The target was the Co2+/Mg2+ efflux protein ApaG from Gammaproteobacteria.

Target sequence: MSSKIPVDVVAQPEFLGRHEGKFAFSYTIHITNRSRQGITLRNRHWIITHADGTVEEVIGEGVIGKTPALGPGKSFSYTSGAVIPTPVGSMRGSYGFVTDEGQSFRADIPEFTLHTPDAPLH

Starting minibinder sequence: EIYEYFEALNPAQKKLFILLALFIKEKAEREGIDPPDALEEVLPEKGLKDNPEVEKVLEVFKKIGYDSFFEFLR

All structures and binding outcomes here were computed, and none was measured.

Trial 1 combined L22P and E45G, and it heavily underperformed the starting sequence in silico. In the binder's second helix, Leu22 had rested against target Gly81, Ala82 and Val83, while Glu45 in its third helix had hydrogen-bonded to target His19. The mutant could not be placed reliably on ApaG. Proline and glycine both tend to destabilize helices, so either could have been responsible.

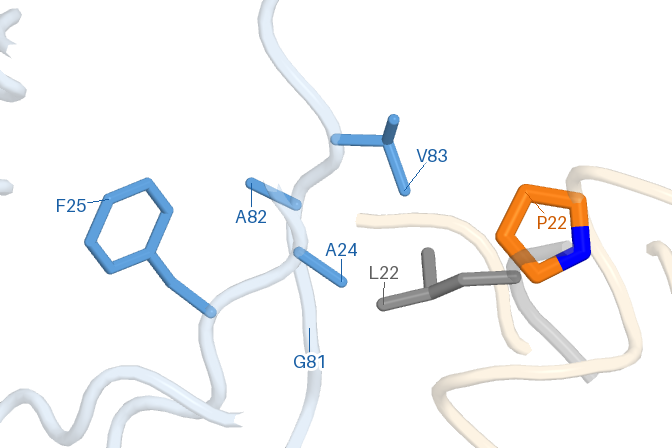
L22P near target Gly81, Ala82 and Val83, with the old side chain gray, the new one orange and target residues blue. Each close-up shows one of several predicted models, with close polar atoms joined by dashes; a bond that most other predictions lack is treated as absent in the text.

Trial 2, L73I with R74K, performed on par with the parent sequence. In the binder's tail, Ile73 gained a backbone hydrogen bond to target Ser80. Lys74 kept arginine's salt bridge to target Glu56 and reached Ile48, but lost a backbone bond to Trp46. These conservative mutations were not kept.

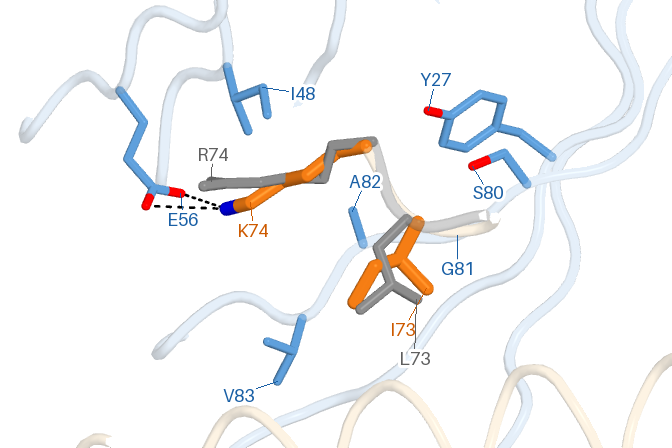
L73I and R74K beside target Ile48, Glu56 and Ser80.

Y3P and E71M, in trial 3, made no appreciable difference. Tyr3 in the binder's first helix had leaned on target Ile64 and Lys66, whereas proline only grazed Ile64, suggesting that the ring was dispensable. Binder loop position 71 stayed at the fringe of the interface.

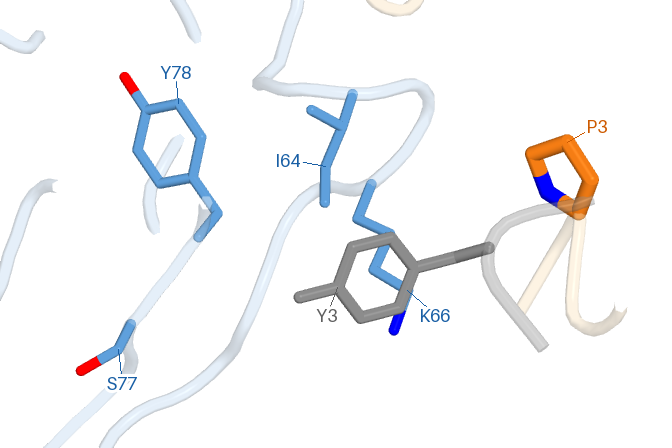
Y3P near target Ile64 and Lys66.

Trial 4 paired K27Y with R74K and underperformed in silico. Binder Lys27 had formed a salt bridge with target Glu20, but tyrosine found no lasting partner, and binder Phe23 lost touch with target Gly17 and Lys22. Since R74K had been tolerated in trial 2, K27Y was the likelier cause.

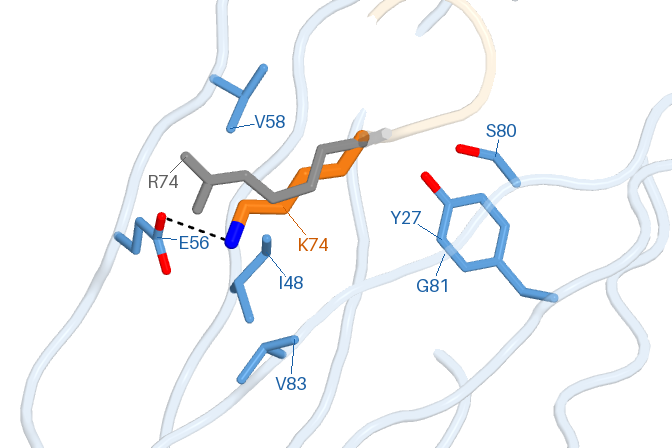
R74K among target Ile48, Glu56 and Val58.

With Y3S and E71M, trial 5 matched the parent sequence. Binder Ser3 replaced tyrosine's packing with a hydrogen bond to target Lys66, and binder Met71 remained peripheral. The binder's Phe23 again lost target Gly17 and Lys22, so those losses alone probably did not explain trial 4.

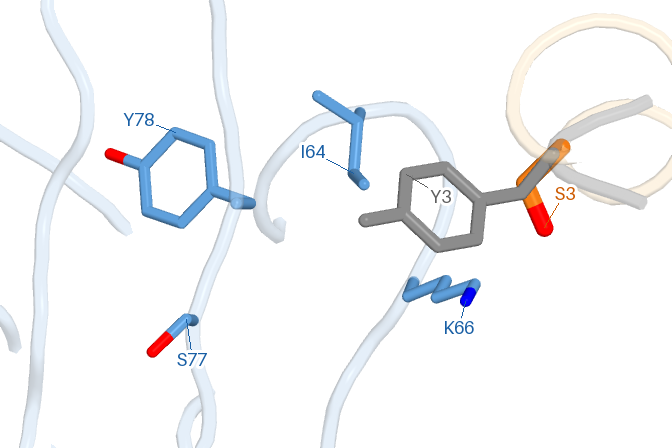
Y3S beside target Ile64 and Lys66.

Trial 6 introduced D37K and R74Y, which together outperformed the parent sequence in silico by a wide margin. Binder position 74 gave up its salt bridge to target Glu56 but kept its backbone bonds to target Arg44, Trp46, Ser80 and Gly81. The tyrosine lay against target Ile48 as well as Val58 and Ala82, and hydrogen-bonded to the backbone of Val83. Binder Phe23 also reached that valine.

An aromatic ring with a polar tip plausibly suited this largely hydrophobic patch better than a flexible, charged chain. Position 37 in the binder's third helix had no stable contact before or after, so R74Y offered the clearer explanation, although it was never tested alone. Both mutations were carried forward.

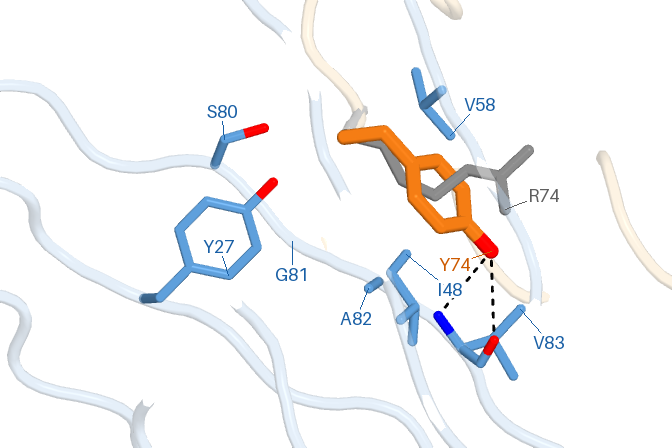
R74Y among target Ile48, Val58, Ala82 and Val83.

In trial 7, E7D and F23D badly underperformed the new parent sequence in silico. Binder Phe23 had spread across target Gly17, Arg18, His19, Lys22, Ala24 and Val83. Aspartate engaged only His19, and the bridge from binder Lys27 to target Glu20 disappeared too. Binder Asp7 lost packing against target Lys66 but retained the salt bridge, which pointed to the missing ring as the larger problem.

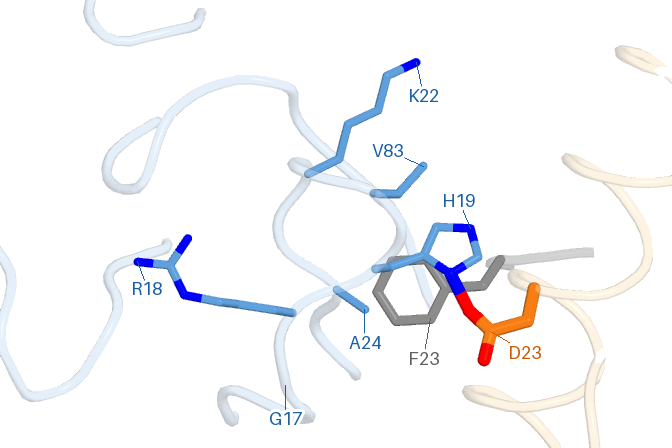
F23D facing target His19, Lys22, Ala24 and Val83.

Trial 8 tried Y3W and V42T, and the pair underperformed sharply in silico. Binder Trp3 held on to target Lys66 but not Gly65, and binder Glu7 lost its salt bridge to that lysine. Binder Val42 had only brushed target His19, and threonine made no persistent contact. The bulky tryptophan may have disturbed the fit, or the polar threonine may have unsettled the third helix, but the contacts did not distinguish these.

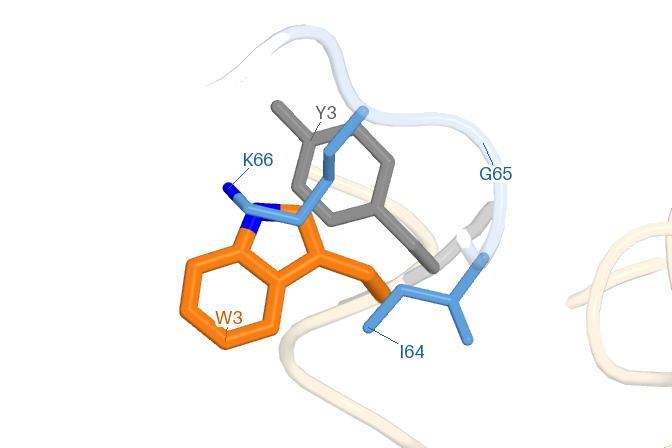
Y3W alongside target Ile64, Gly65 and Lys66.

Y3Q and E31N left trial 9 level with the parent sequence. Binder Gln3 lay against target Gly65 and Lys66, as tyrosine had. Binder Asn31 removed a negative charge near target Glu20, but relieving that possible repulsion brought no evident benefit in this pairing.

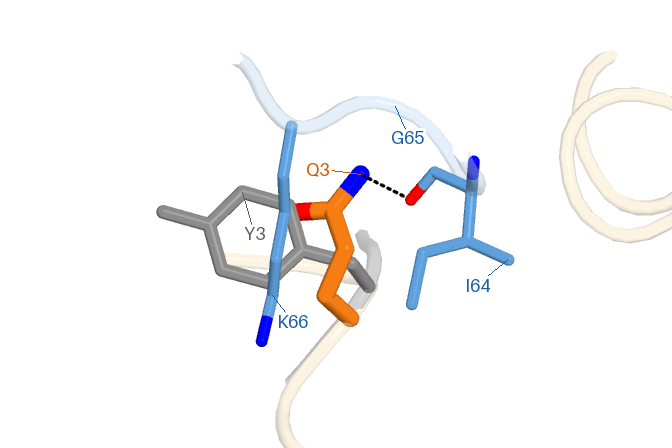
Y3Q next to target Gly65 and Lys66.

Trial 10, K14I plus K46M, outperformed the parent sequence in silico. Neither lysine had engaged ApaG consistently. Now Ile14 in the binder's second helix touched target Thr79, and Met46 in its third helix lay against target His19. Both seemed to extend the interface with nonpolar surface, though their shares could not be separated. Both joined the parent sequence.

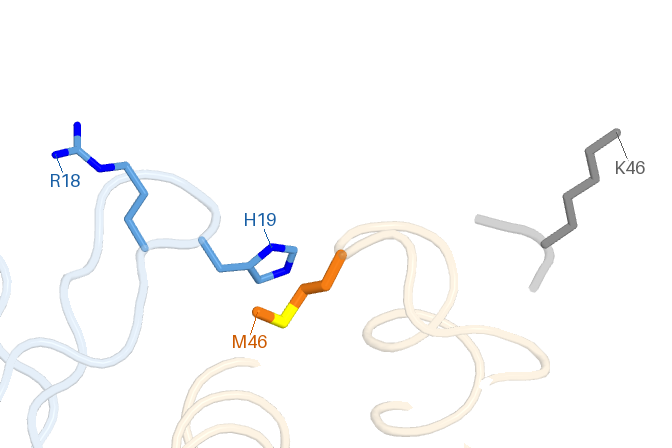
K46M near target Arg18 and His19, with the old binder superimposed on the new pose.

For trial 11, L22F and E45R, the result was severe underperformance in silico. Binder Phe22 touched the same target residues as leucine, while binder Arg45 exchanged a hydrogen bond with target His19 for a salt bridge with Glu20. Binder Met46 lost target His19, and binder Phe23 lost target Val83. The larger ring may have shifted the helix, or the hold on His19 may have mattered more than the new charge pair.

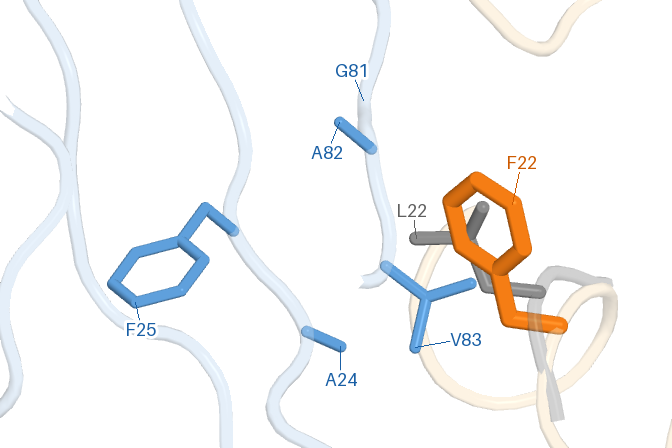
L22F against target Gly81, Ala82 and Val83.

Trial 12 brought Y3F and I14E and roughly tied with the parent sequence. Without the hydroxyl, binder Phe3 lost a hydrogen bond to the backbone of target Gly65 and rested on Lys66 instead. The binder's new Glu14 scarcely reached target Thr79, hinting that the isoleucine contact there was not essential.

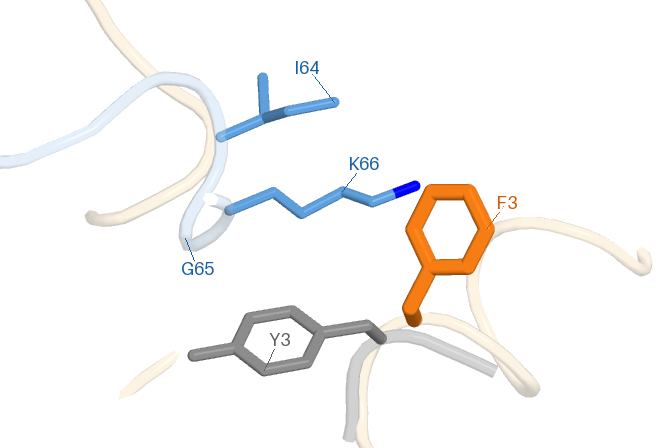
Y3F near target Gly65 and Lys66.

M46Q and F72L, in trial 13, underperformed in silico. Binder Gln46 traded methionine's packing on target His19 for a hydrogen bond to the backbone of Arg18. Binder Leu72 preserved phenylalanine's contacts with target Ile64 and Ser80, while binder Tyr3 moved from target Gly65 to Lys66. Losing the His19 packing was a plausible cause, but the smaller side chain at position 72 could also have contributed.

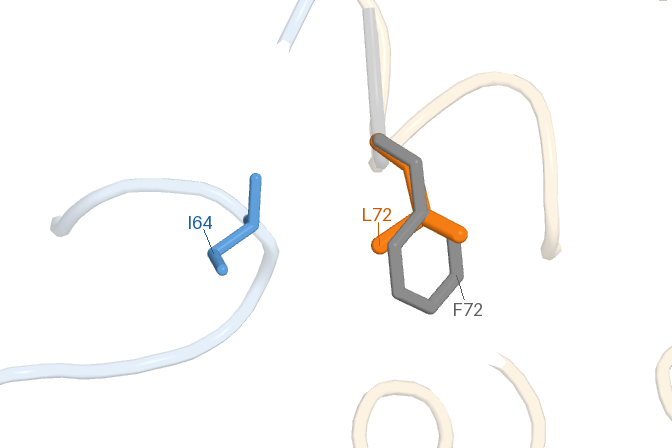
F72L beside target Ile64.

Trial 14 combined Y3A with F6Y and outperformed the parent sequence in silico. In the binder's first helix, Phe6 had only skimmed target Thr79. Tyrosine hydrogen-bonded to that residue's backbone and settled against target Ile64. Binder Ala3 gave up the bond to target Gly65 and touched Lys66, and binder Tyr74 added a backbone bond to target Tyr27. The new hydroxyl was an appealing explanation, although the smaller alanine may have helped the helix seat itself. Both mutations were kept.

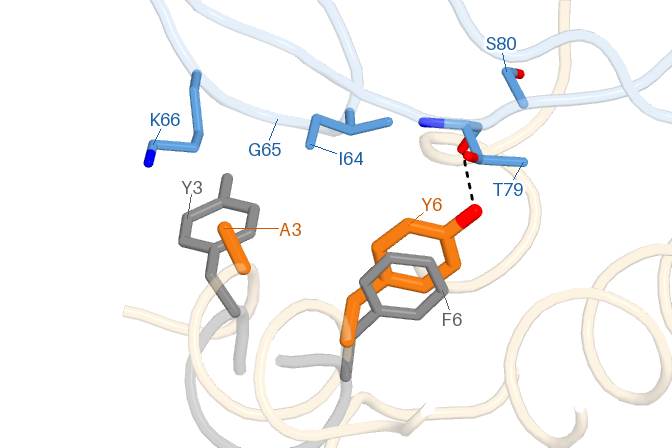
Y3A and F6Y near target Ile64, Lys66 and Thr79.

Performance was essentially unchanged by F61M and E71M in trial 15. Position 61 in the binder's fourth helix had no regular contact with ApaG before or after, and position 71 still only skirted target Ile64 and Gly65.

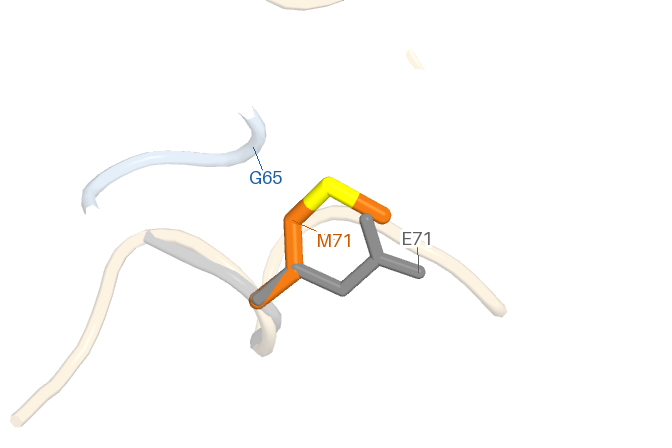
E71M near target Gly65.

Trial 16, E7D with E71M, also ran even with the parent sequence. Binder Asp7 kept the salt bridge to target Lys66 without glutamate's packing, and binder Met71 again made little contact. This tolerance strengthened the inference that F23D had caused the drop in trial 7.

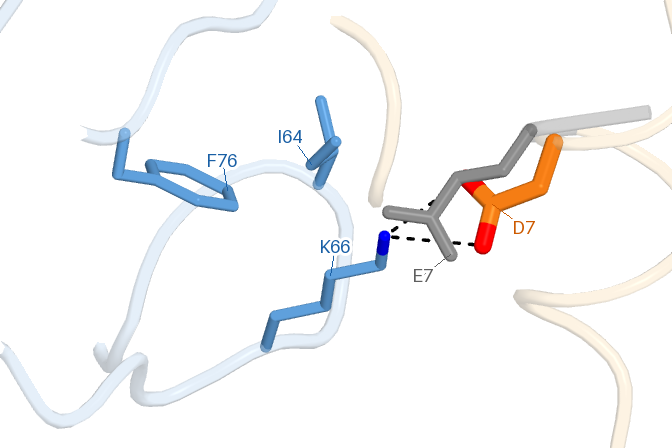
E7D near target Ile64, Lys66 and Phe76.

In trial 17, F23N and F72Y greatly underperformed in silico. Binder Asn23 retained only target His19 from phenylalanine's broad footprint, and binder Glu45 and Met46 both stopped packing against that histidine. Binder Tyr72 kept the contacts with target Ile64 and Ser80, so a small polar residue at position 23 was again the likelier culprit.

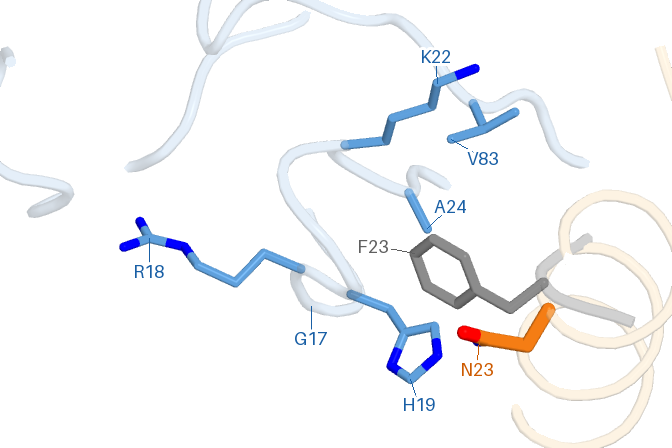
F23N facing target Arg18, His19, Lys22, Ala24 and Val83.

The best design overall came from trial 14 and carried Y3A, F6Y, K14I, D37K, K46M and R74Y. It far outperformed the starting sequence in silico, with a confidently predicted interface.

Final sequence: EIAEYYEALNPAQIKLFILLALFIKEKAEREGIDPPKALEEVLPEMGLKDNPEVEKVLEVFKKIGYDSFFEFLY

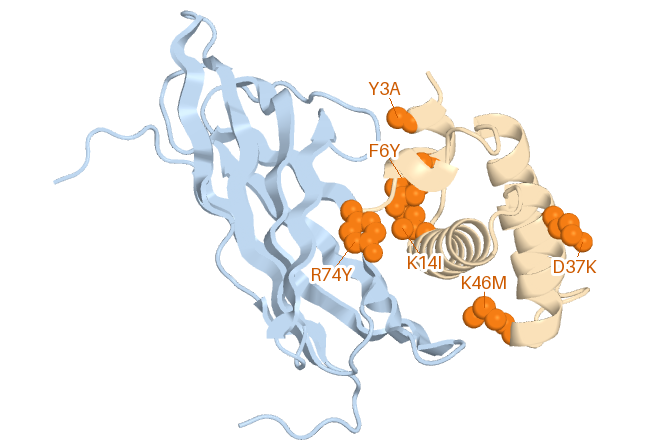
The whole final complex, with ApaG pale blue, the binder pale orange and side chains that differ from the start as orange spheres.

Against ApaG, the predictions favored a hydrophobic helix face laid across the target's strands. Binder Ile18 and Leu19 covered target Leu16, binder Leu22 sat on target Gly81 through Val83, and binder Phe23 spanned the patch around target His19 and Ala24. They also favored a tail bonded through its backbone to target Ser80 and Gly81, and tyrosines at binder positions 6 and 74 that combined packing with a hydrogen bond to target backbone. Each tyrosine arrived with a second mutation, so its credit remained an inference.

Around that core, the preferred design held target His19 with binder Glu45 and the nonpolar Met46. It also matched charges: binder Lys27 and Arg30 with target Glu20, binder Lys15 with target Glu14, and an acidic residue at binder position 7 with target Lys66. Binder positions 14 and 71 were forgiving, as was position 3 in every variant except the one containing tryptophan.

The predictions argued most consistently against small polar residues at binder position 23. On the evidence of paired mutations, they also disfavored proline or phenylalanine at 22, glycine or arginine at 45, tyrosine at 27, and the combinations Y3W with V42T and M46Q with F72L.